# A minibinder for the bacterial nucleoid-associated protein SBA6_160035

The surface that this binder covered on SBA6_160035 consisted of a helix rich in methionine and glutamine near the start of the chain, a helical stretch near its end, and the glycine- and proline-rich tail beyond. The binder, 84 residues long, faced it with its first two helices.

Target sequence: MKIPGNMQQMQQMMRQAQQMQEKLQQEIAQIKVEASAGGGMVTVKMDGQKNLLSVKIDPEVAGDVEMLQDMIVAACNEAVKKVEEETHAKMGGMLGGMGLPPGLF

Starting binder sequence: MSLKKKFIKAIIKLGKKLPPNKSGILLWILIVQLGKKYQKEAKDPKDLKKKFKEYIEELKELEHEFDIKSIEEFEKALKELIKQ

Modelled complex:
């Protein structure tokens, strides 16, 4: 079933949504997070696209391969979680910019 | 909690489940924009429920461009809101 009036409205909303999506995507791409494991013995940096940017390892743990492997996994998983949290926060900020009802905020 | 607040909560919850890629973000923005429009146009709770149904039908017409699982999850949340 076609709804001609709604199609024109939808096309305008789609163009606006695409512009907002592009701006939000740029903000997400600029996210950078840092996560650590083992009290700071392993630290990773990750961007908003979930690319690992760096891994920093304290030499004191370098001789314990199993512990080092576990810490790298833990730090990376925490970094992914932080990226997702920052992405959701930016999406939430966009809601505020869209004039949502005051009762939410 | 009012239907208006329940609706916004559903939008936020859905946004957390959408992939943070181009399509997921675009779908979420459209869901929010349409939801705001229908909320502003609603005159009373009965009209708001009617507007929700029209809103879901419009989203389904866009489903060929979006992840259908995401739309189904939003529809479930919305049905829970209007069930009361």
């Amino acid at each position: 079933m076609k709804i001609p009036g709604n199609m024109q409205q939808m096309q305008q909303m789609m163009r606006q949504a695409q512009q907002m999506q592009e701006k939000l995507q740029q903000e997400i791409a600029q996210i950078k997070v840092e996560a650590s494991a083992g009290g700071g013995m392993v630290t990773v940096k990750m961007d908003g696209q979930k690319n690992l940017l760096s891994v920093k390892i304290d030499p004191e743990v370098a001789g314990d391969v199993e512990m080092l492997q576990d810490m790298i996994v833990a730090a990376c998983n925490e970094a992914v979680k932080k990226v997702e949290e920052e992405t959701h926060a930016k999406m939430g900020g966009m809601l505020g910019g869209m004039g949502l009802p005051p009762g939410l905020f | 909690m009012s239907l208006k607040k329940k609706f916004i909560k559903a939008i936020i919850k859905l946004g957390k489940k959408l992939p943070p890629n181009k399509s997921g973000i675009l779908l979420w923005i459209l869901i929010v924009q349409l939801g705001k429009k229908y909320q502003k146009e609603a005159k009373d709770p009965k009209d708001l429920k009617k507007k929700f149904k029209e809103y879901i039908e419009e989203l389904k017409e866009l489903e060929h461009e979006f992840d259908i699982k995401s739309i189904e999850e939003f529809e479930k949340a919305l049905k829970e809101l209007i069930k009361q």

All structures and outcomes here were computed, not measured. Each design was made from, and compared with, the best one so far, called the reference. Substitutions always refer to the binder.

## Ile12Leu/Lys36Val

With Ile12Leu/Lys36Val, the design was expected to be a stronger binder than the start. Leu12, in helix 1, touched the target's Leu95, as isoleucine had. In helix 2, Val36 gave up lysine's hydrogen bond to the backbone of target Met98 but stayed against Leu100. An uncharged side chain may suit that greasy spot, although either substitution could have been responsible. This design became the reference.

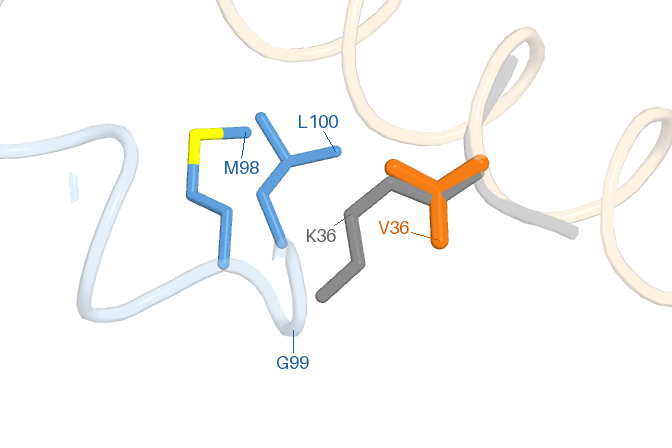
Lys36Val beside target Met98, Gly99 and Leu100, with the old side chain gray, the new one orange and the target's residues blue. Here and below, any dashes link polar atoms that lie close in one sampled model; the text goes by what most predictions agree on, which may be fewer bonds.

## Lys5Gln

Lys5Gln left predicted binding about the same. Lysine, early in helix 1, had rested against the target's Leu104, whereas glutamine found no lasting partner. That contact apparently mattered little, and the reference stayed.

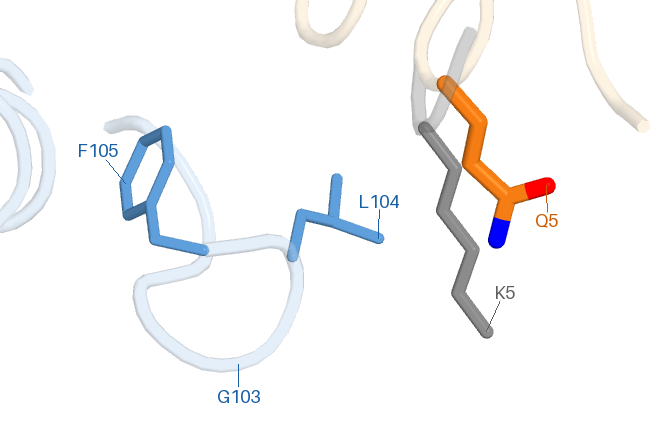
Lys5Gln near target Gly103, Leu104 and Phe105.

## Lys5Arg/Leu34Glu/Lys37Tyr

The Lys5Arg/Leu34Glu/Lys37Tyr design was expected to be a much weaker binder and was dropped. In the reference, Lys5 met the target's Leu104, while in helix 2 Leu34 met Met13 and Lys37 grazed Gln9. The variant could not be placed reliably on the target. A charged glutamate beside methionine was a plausible cause, but an untested one.

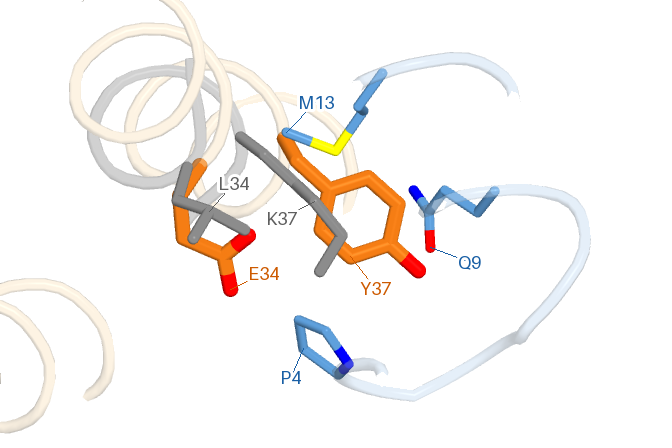
Leu34Glu and Lys37Tyr laid onto the earlier design's pose, near target Pro4, Gln9 and Met13.

## Lys5Gln/Leu12Tyr/Leu30Lys

Lys5Gln/Leu12Tyr/Leu30Lys was expected to give a far weaker binder and was not kept. Its position on the target was uncertain. Since Lys5Gln alone had been neutral, suspicion fell on the other substitutions. Tyrosine may have crowded the space where Leu12 met the target's Leu95, and lysine brought charge to where Leu30 had covered the target's nonpolar Met14 and Ala17.

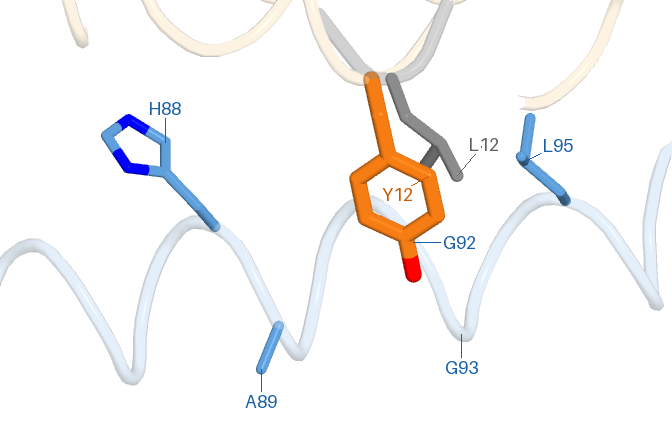
Leu12Tyr laid onto the earlier design's pose, near target His88, Ala89, Gly92, Gly93 and Leu95.

## Leu26Phe/Gln33Leu

No real change in binding was predicted for Leu26Phe/Gln33Leu, so the reference stood. Both positions lay in helix 2. Phe26 kept leucine's partners on the target, Met14, Ala17, Gln18 and Gln21. Leu33 retained glutamine's contacts with target Met13 and Ala17 and added Gln16 and Met20. Touching more residues did not by itself bring a gain.

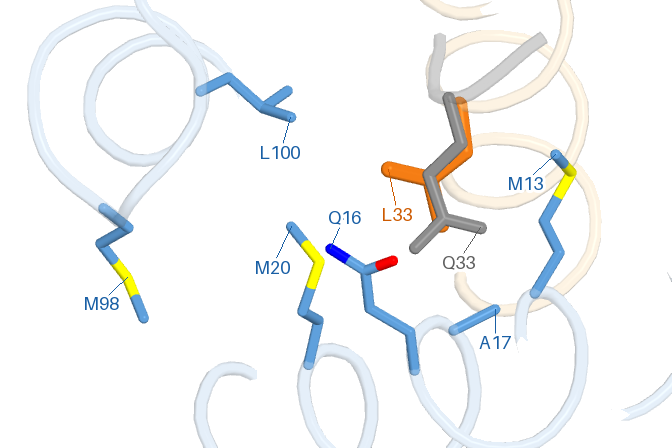
Gln33Leu among target Met13, Gln16, Ala17, Met20, Met98 and Leu100.

## Pro19Val/Pro20His/Tyr38Lys

Pro19Val/Pro20His/Tyr38Lys was expected to make a stronger binder and became the reference. In the loop between the first two helices, Val19 reached the target's Met91, where proline had had no steady partner. His20 lost proline's faint contacts with target Gln25 and Thr87, and position 38 remained off the interface. The new hydrophobic contact may have helped, as might a loop freed of its prolines.

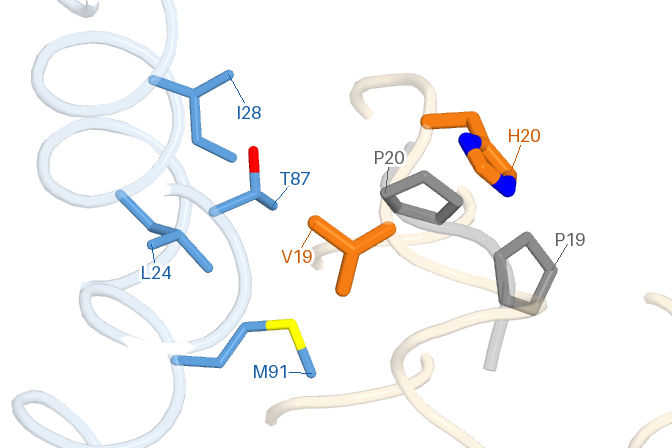
Pro19Val and Pro20His near target Leu24, Ile28, Thr87 and Met91.

## Met1Pro/Val32Ala/Gln33Met/Tyr55Phe

Predicted binding held level with Met1Pro/Val32Ala/Gln33Met/Tyr55Phe, which was set aside. Ala32, in helix 2, still touched the target's Met98 but no longer reached Leu95. Met33 traded a hydrogen bond to the backbone of target Met13 for nonpolar contact with Met13 and Gln16. Positions 1 and 55 had no steady target partners. Small gains and losses may have cancelled.

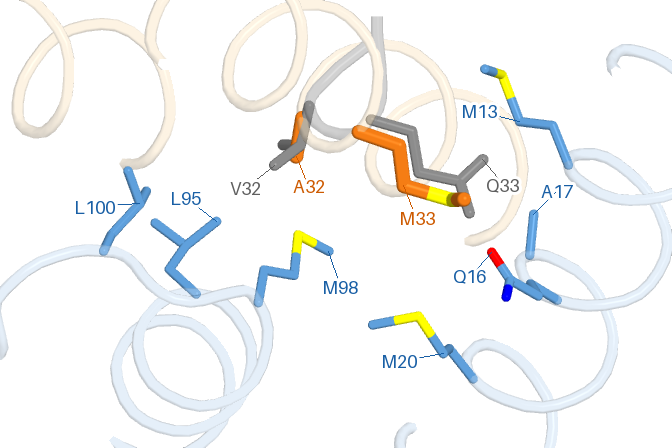
Gln33Met and Val32Ala with target Met13, Gln16, Ala17, Met20, Leu95, Met98 and Leu100.

## Ile25Val/Ile29Thr/Leu34Phe/Glu61Lys

A much weaker binder was expected from Ile25Val/Ile29Thr/Leu34Phe/Glu61Lys, and it was discarded. Val25 kept the target's Gln21 and Leu24 as partners, Phe34 exchanged target Ile3 for Met10 while keeping Met13, and position 61 stayed clear of the target. Ile29 had sat among target Ala17, Met20, Gln21 and Met94. Threonine there lost Met94 and hydrogen-bonded to the Ala17 backbone. Burying its hydroxyl in largely nonpolar surroundings may have been costly, though that substitution was not isolated.

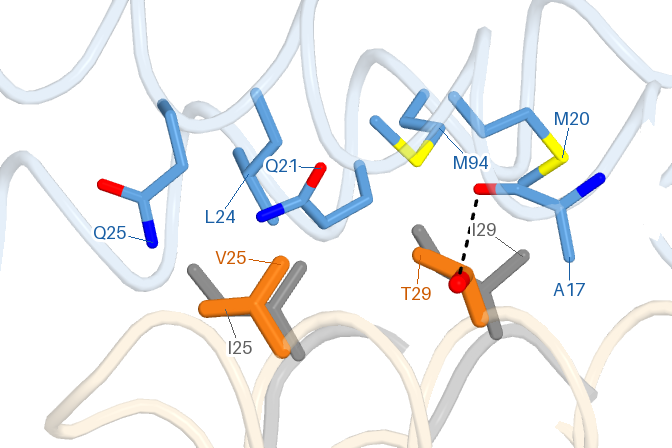
Ile29Thr and Ile25Val with target Ala17, Met20, Gln21, Leu24, Gln25 and Met94.

## Lys22Pro/Gln33Met

Lys22Pro/Gln33Met was expected to bind about as well as the reference, which was retained. At the start of helix 2, where proline is often tolerated, Pro22 touched the target's Gln25 as lysine had and made a backbone hydrogen bond with Gln21. Met33 again exchanged its hydrogen bond for contact with target Met13 and Gln16, with no evident benefit.

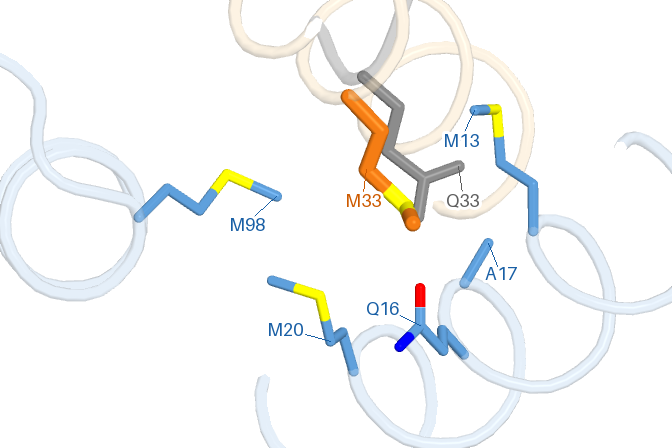
Gln33Met with target Met13, Gln16, Ala17, Met20 and Met98.

## Ile8Arg

The single substitution Ile8Arg was expected to yield a stronger binder. Isoleucine, in helix 1, had touched only the target's Pro101. Arginine lay along target Leu95, Pro101 and Pro102 and hydrogen-bonded to the backbone of Leu100, which the binder's Phe7 now also touched. Arginine probably suited this tail because its long stem can lie against prolines while its tip donates hydrogen bonds to exposed carbonyls. This design became the reference.

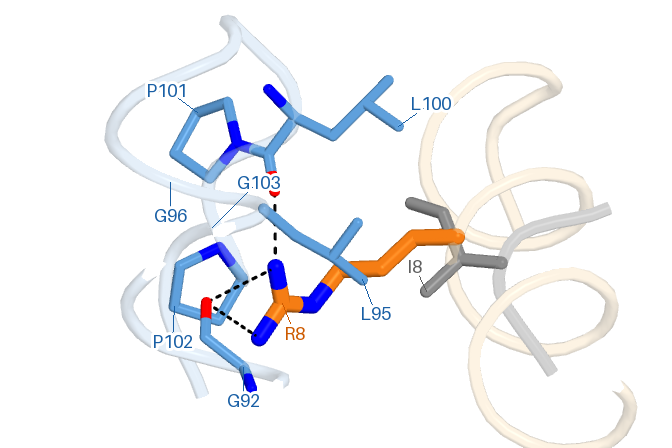
Ile8Arg with target Gly92, Leu95, Gly96, Leu100, Pro101, Pro102 and Gly103.

## Lys5Gln/Ile11Leu/Lys16Asp/Gln33Met

Lys5Gln/Ile11Leu/Lys16Asp/Gln33Met was expected to be a stronger binder and took over as the reference. Where Lys5 had only brushed the target's tail, Gln5 hydrogen-bonded to the backbone of Pro101 and Gly103. Leu11 kept isoleucine's contact with target Leu95, Asp16 formed a hydrogen bond with target His88 where lysine had simply leaned on it, and Met33 made the same exchange as before. Glutamine at position 5 had been neutral earlier, so it may have needed Arg8 holding the tail nearby, but the gain could not be assigned to any one substitution.

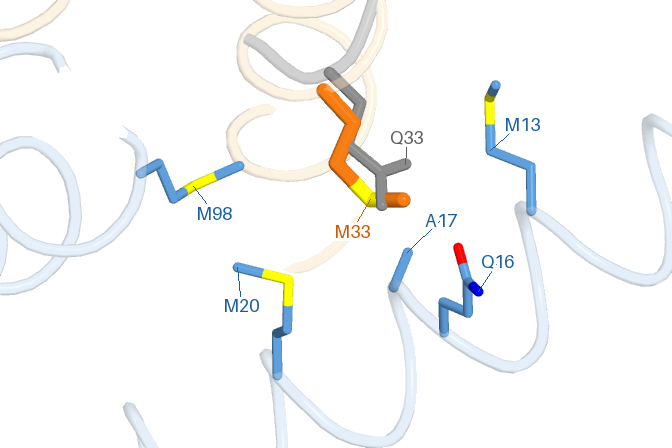
Gln33Met beside target Met13, Gln16, Ala17, Met20 and Met98.

## Lys4Pro/Val19Ala/Lys22Glu/Ile29Val

For Lys4Pro/Val19Ala/Lys22Glu/Ile29Val, expected binding was essentially unchanged, and so was the reference. Position 4 remained marginal, and Ala19 still reached the target's Met91. Glu22 kept target Gln25 but lost the backbone hydrogen bond with Gln21. Val29 lost target Met94, just as threonine had. Valine is similar to threonine in shape, so the earlier decline more likely came from the hydroxyl or the accompanying substitutions than from that missing contact.

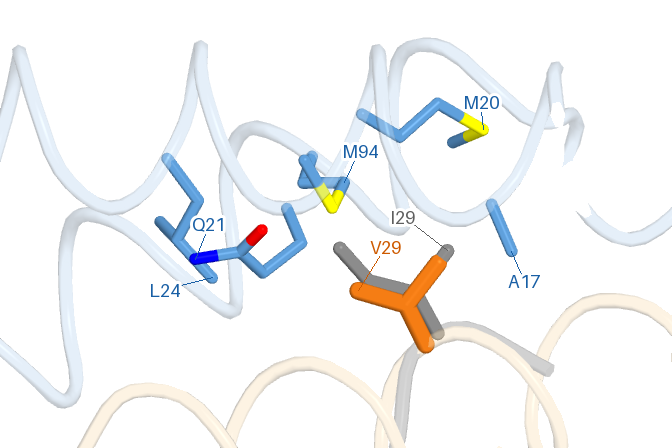
Ile29Val with target Ala17, Met20, Gln21, Leu24 and Met94.

## Arg8Val/Val19Phe/Leu26Val/Leu30Val

Arg8Val/Val19Phe/Leu26Val/Leu30Val was expected to be a far weaker binder and went no further. Val8 still touched the target's Leu100 and Pro101 but could not replace arginine's hydrogen bonds to the Gly92 and Leu100 backbone. Val26 lost target Met14 and Ala17, and Val30 lost Ala17. Phe19 added target Leu24 and Ile28, to no net advantage. Given the result for Ile8Arg, removing arginine probably contributed, and valine's modest helix propensity may have compounded the loss.

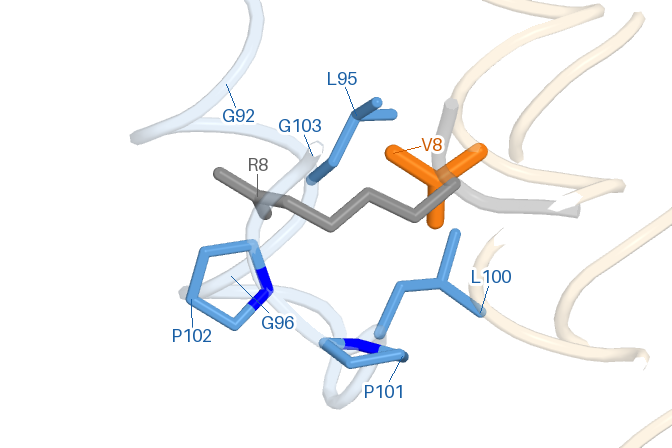
Arg8Val with target Gly92, Leu95, Gly96, Leu100, Pro101, Pro102 and Gly103.

## Phe7Leu/Leu12Ala/Leu26Tyr

The prediction for Phe7Leu/Leu12Ala/Leu26Tyr was a much weaker binder, so the reference remained. Leu7 lost phenylalanine's contact with the target's Leu100, and Ala12 only skimmed His88, Met91 and Leu95, against which leucine had fitted closely. Tyr26 lost target Met14. Since phenylalanine had been tolerated at position 26, the smaller side chains in helix 1 seemed the likelier cause, especially as the binder's Gln5 and Arg8 also shed contacts.

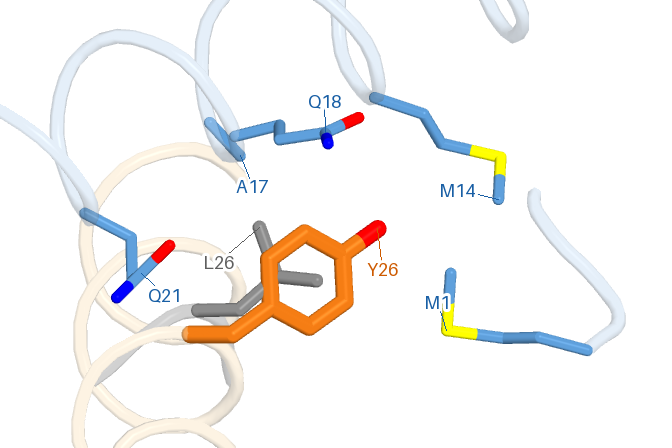
Leu26Tyr with target Met1, Met14, Ala17, Gln18 and Gln21.

## Trp28Phe/Ile29Tyr/Val32Leu

Trp28Phe/Ile29Tyr/Val32Leu was expected to produce a far weaker binder and was not adopted. In the reference, Trp28 lay against the target's Leu24, Met91 and Leu95, Ile29 bridged both target helices, and Val32 met Leu95 and Met98. No dependable arrangement emerged for the variant, so there were no new contacts to inspect. Shrinking one side chain while enlarging its neighbours may have spoiled the fit of this hydrophobic centre.

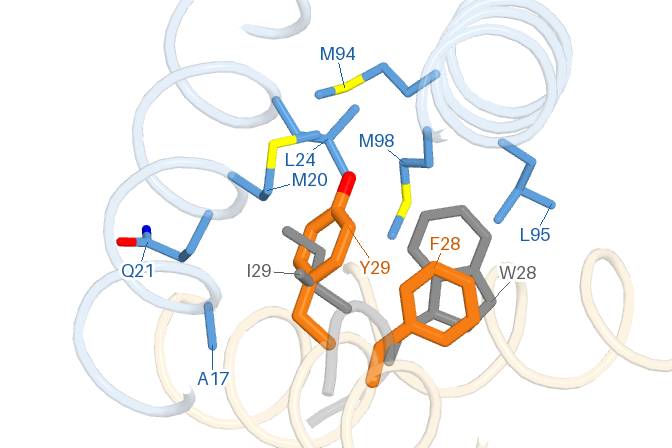
Ile29Tyr and Trp28Phe with target Ala17, Met20, Gln21, Leu24, Met94, Leu95 and Met98.

## Lys22Pro/Leu26Lys

Lys22Pro/Leu26Lys was expected to be neither a stronger nor a weaker binder, and the reference was kept. Pro22 stayed against the target's Gln25 without the backbone hydrogen bond to Gln21. Lys26 gave up target Met14 and Ala17, kept Gln21 and hydrogen-bonded to Gln18. Position 26 thus seemed to lie on a forgiving rim, which argued against blaming its lost contacts for the earlier declines.

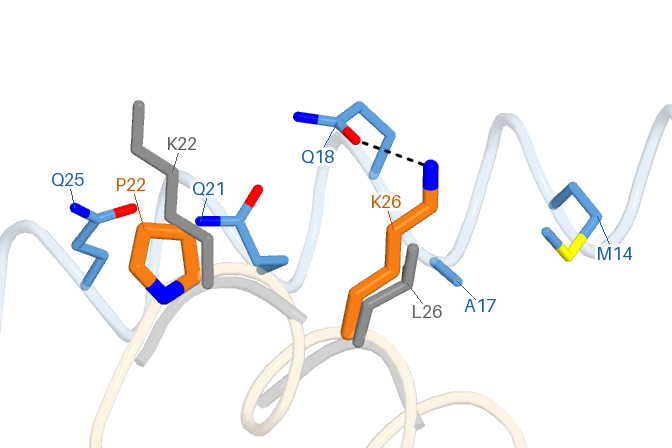
Leu26Lys and Lys22Pro with target Met14, Ala17, Gln18, Gln21 and Gln25.

## What this target wants from a binder

The best design was the one completed by Lys5Gln/Ile11Leu/Lys16Asp/Gln33Met, which also carried Ile8Arg, Ile12Leu, Pro19Val, Pro20His, Lys36Val and Tyr38Lys. It was expected to be a far stronger binder than the start, and its interface was modelled with confidence.

Final binder sequence: MSLKQKFRKALLKLGDKLVHNKSGILLWILIVMLGVKKQKEAKDPKDLKKKFKEYIEELKELEHEFDIKSIEEFEKALKELIKQ

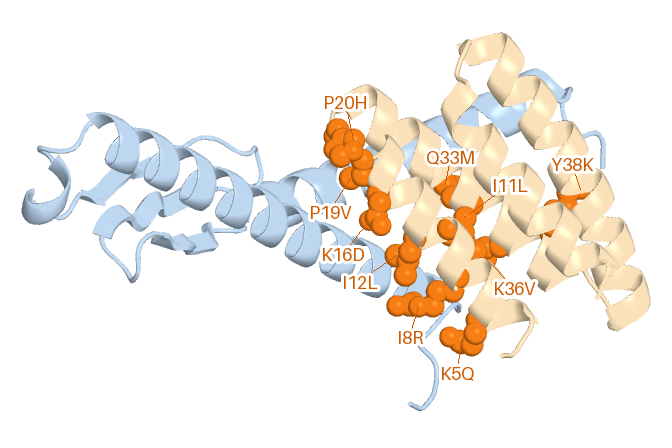
The whole final complex, with the target pale blue, the binder pale orange and the side chains that differ from the start as orange spheres.

The predictions favored a hydrophobic centre of well-matched shape. The binder's Leu11, Leu12, Val19 and Trp28 covered the target's Met91 and Leu95, while Ile25, Ile29, Leu30, Met33 and Leu34 followed the target helix from Met13 to Gln25. Binder Phe7, Val32 and Val36 extended this surface to target Met98 and Leu100.

At the edges, the predictions favored hydrogen bonding. The clearest case was arginine at binder position 8, reaching the backbone of the target's tail. Gln5 on that tail and Asp16 at target His88 had support only as part of a group. Binder positions 22, 26 and 33 accepted varied side chains.

The predictions disfavored designs with polar or charged residues at binder positions 29, 30 or 34, tyrosine at 12 or 29, or smaller side chains at 7, 8 or 12. Each of these came with other substitutions, so they are best treated as warnings about where to preserve size and chemistry.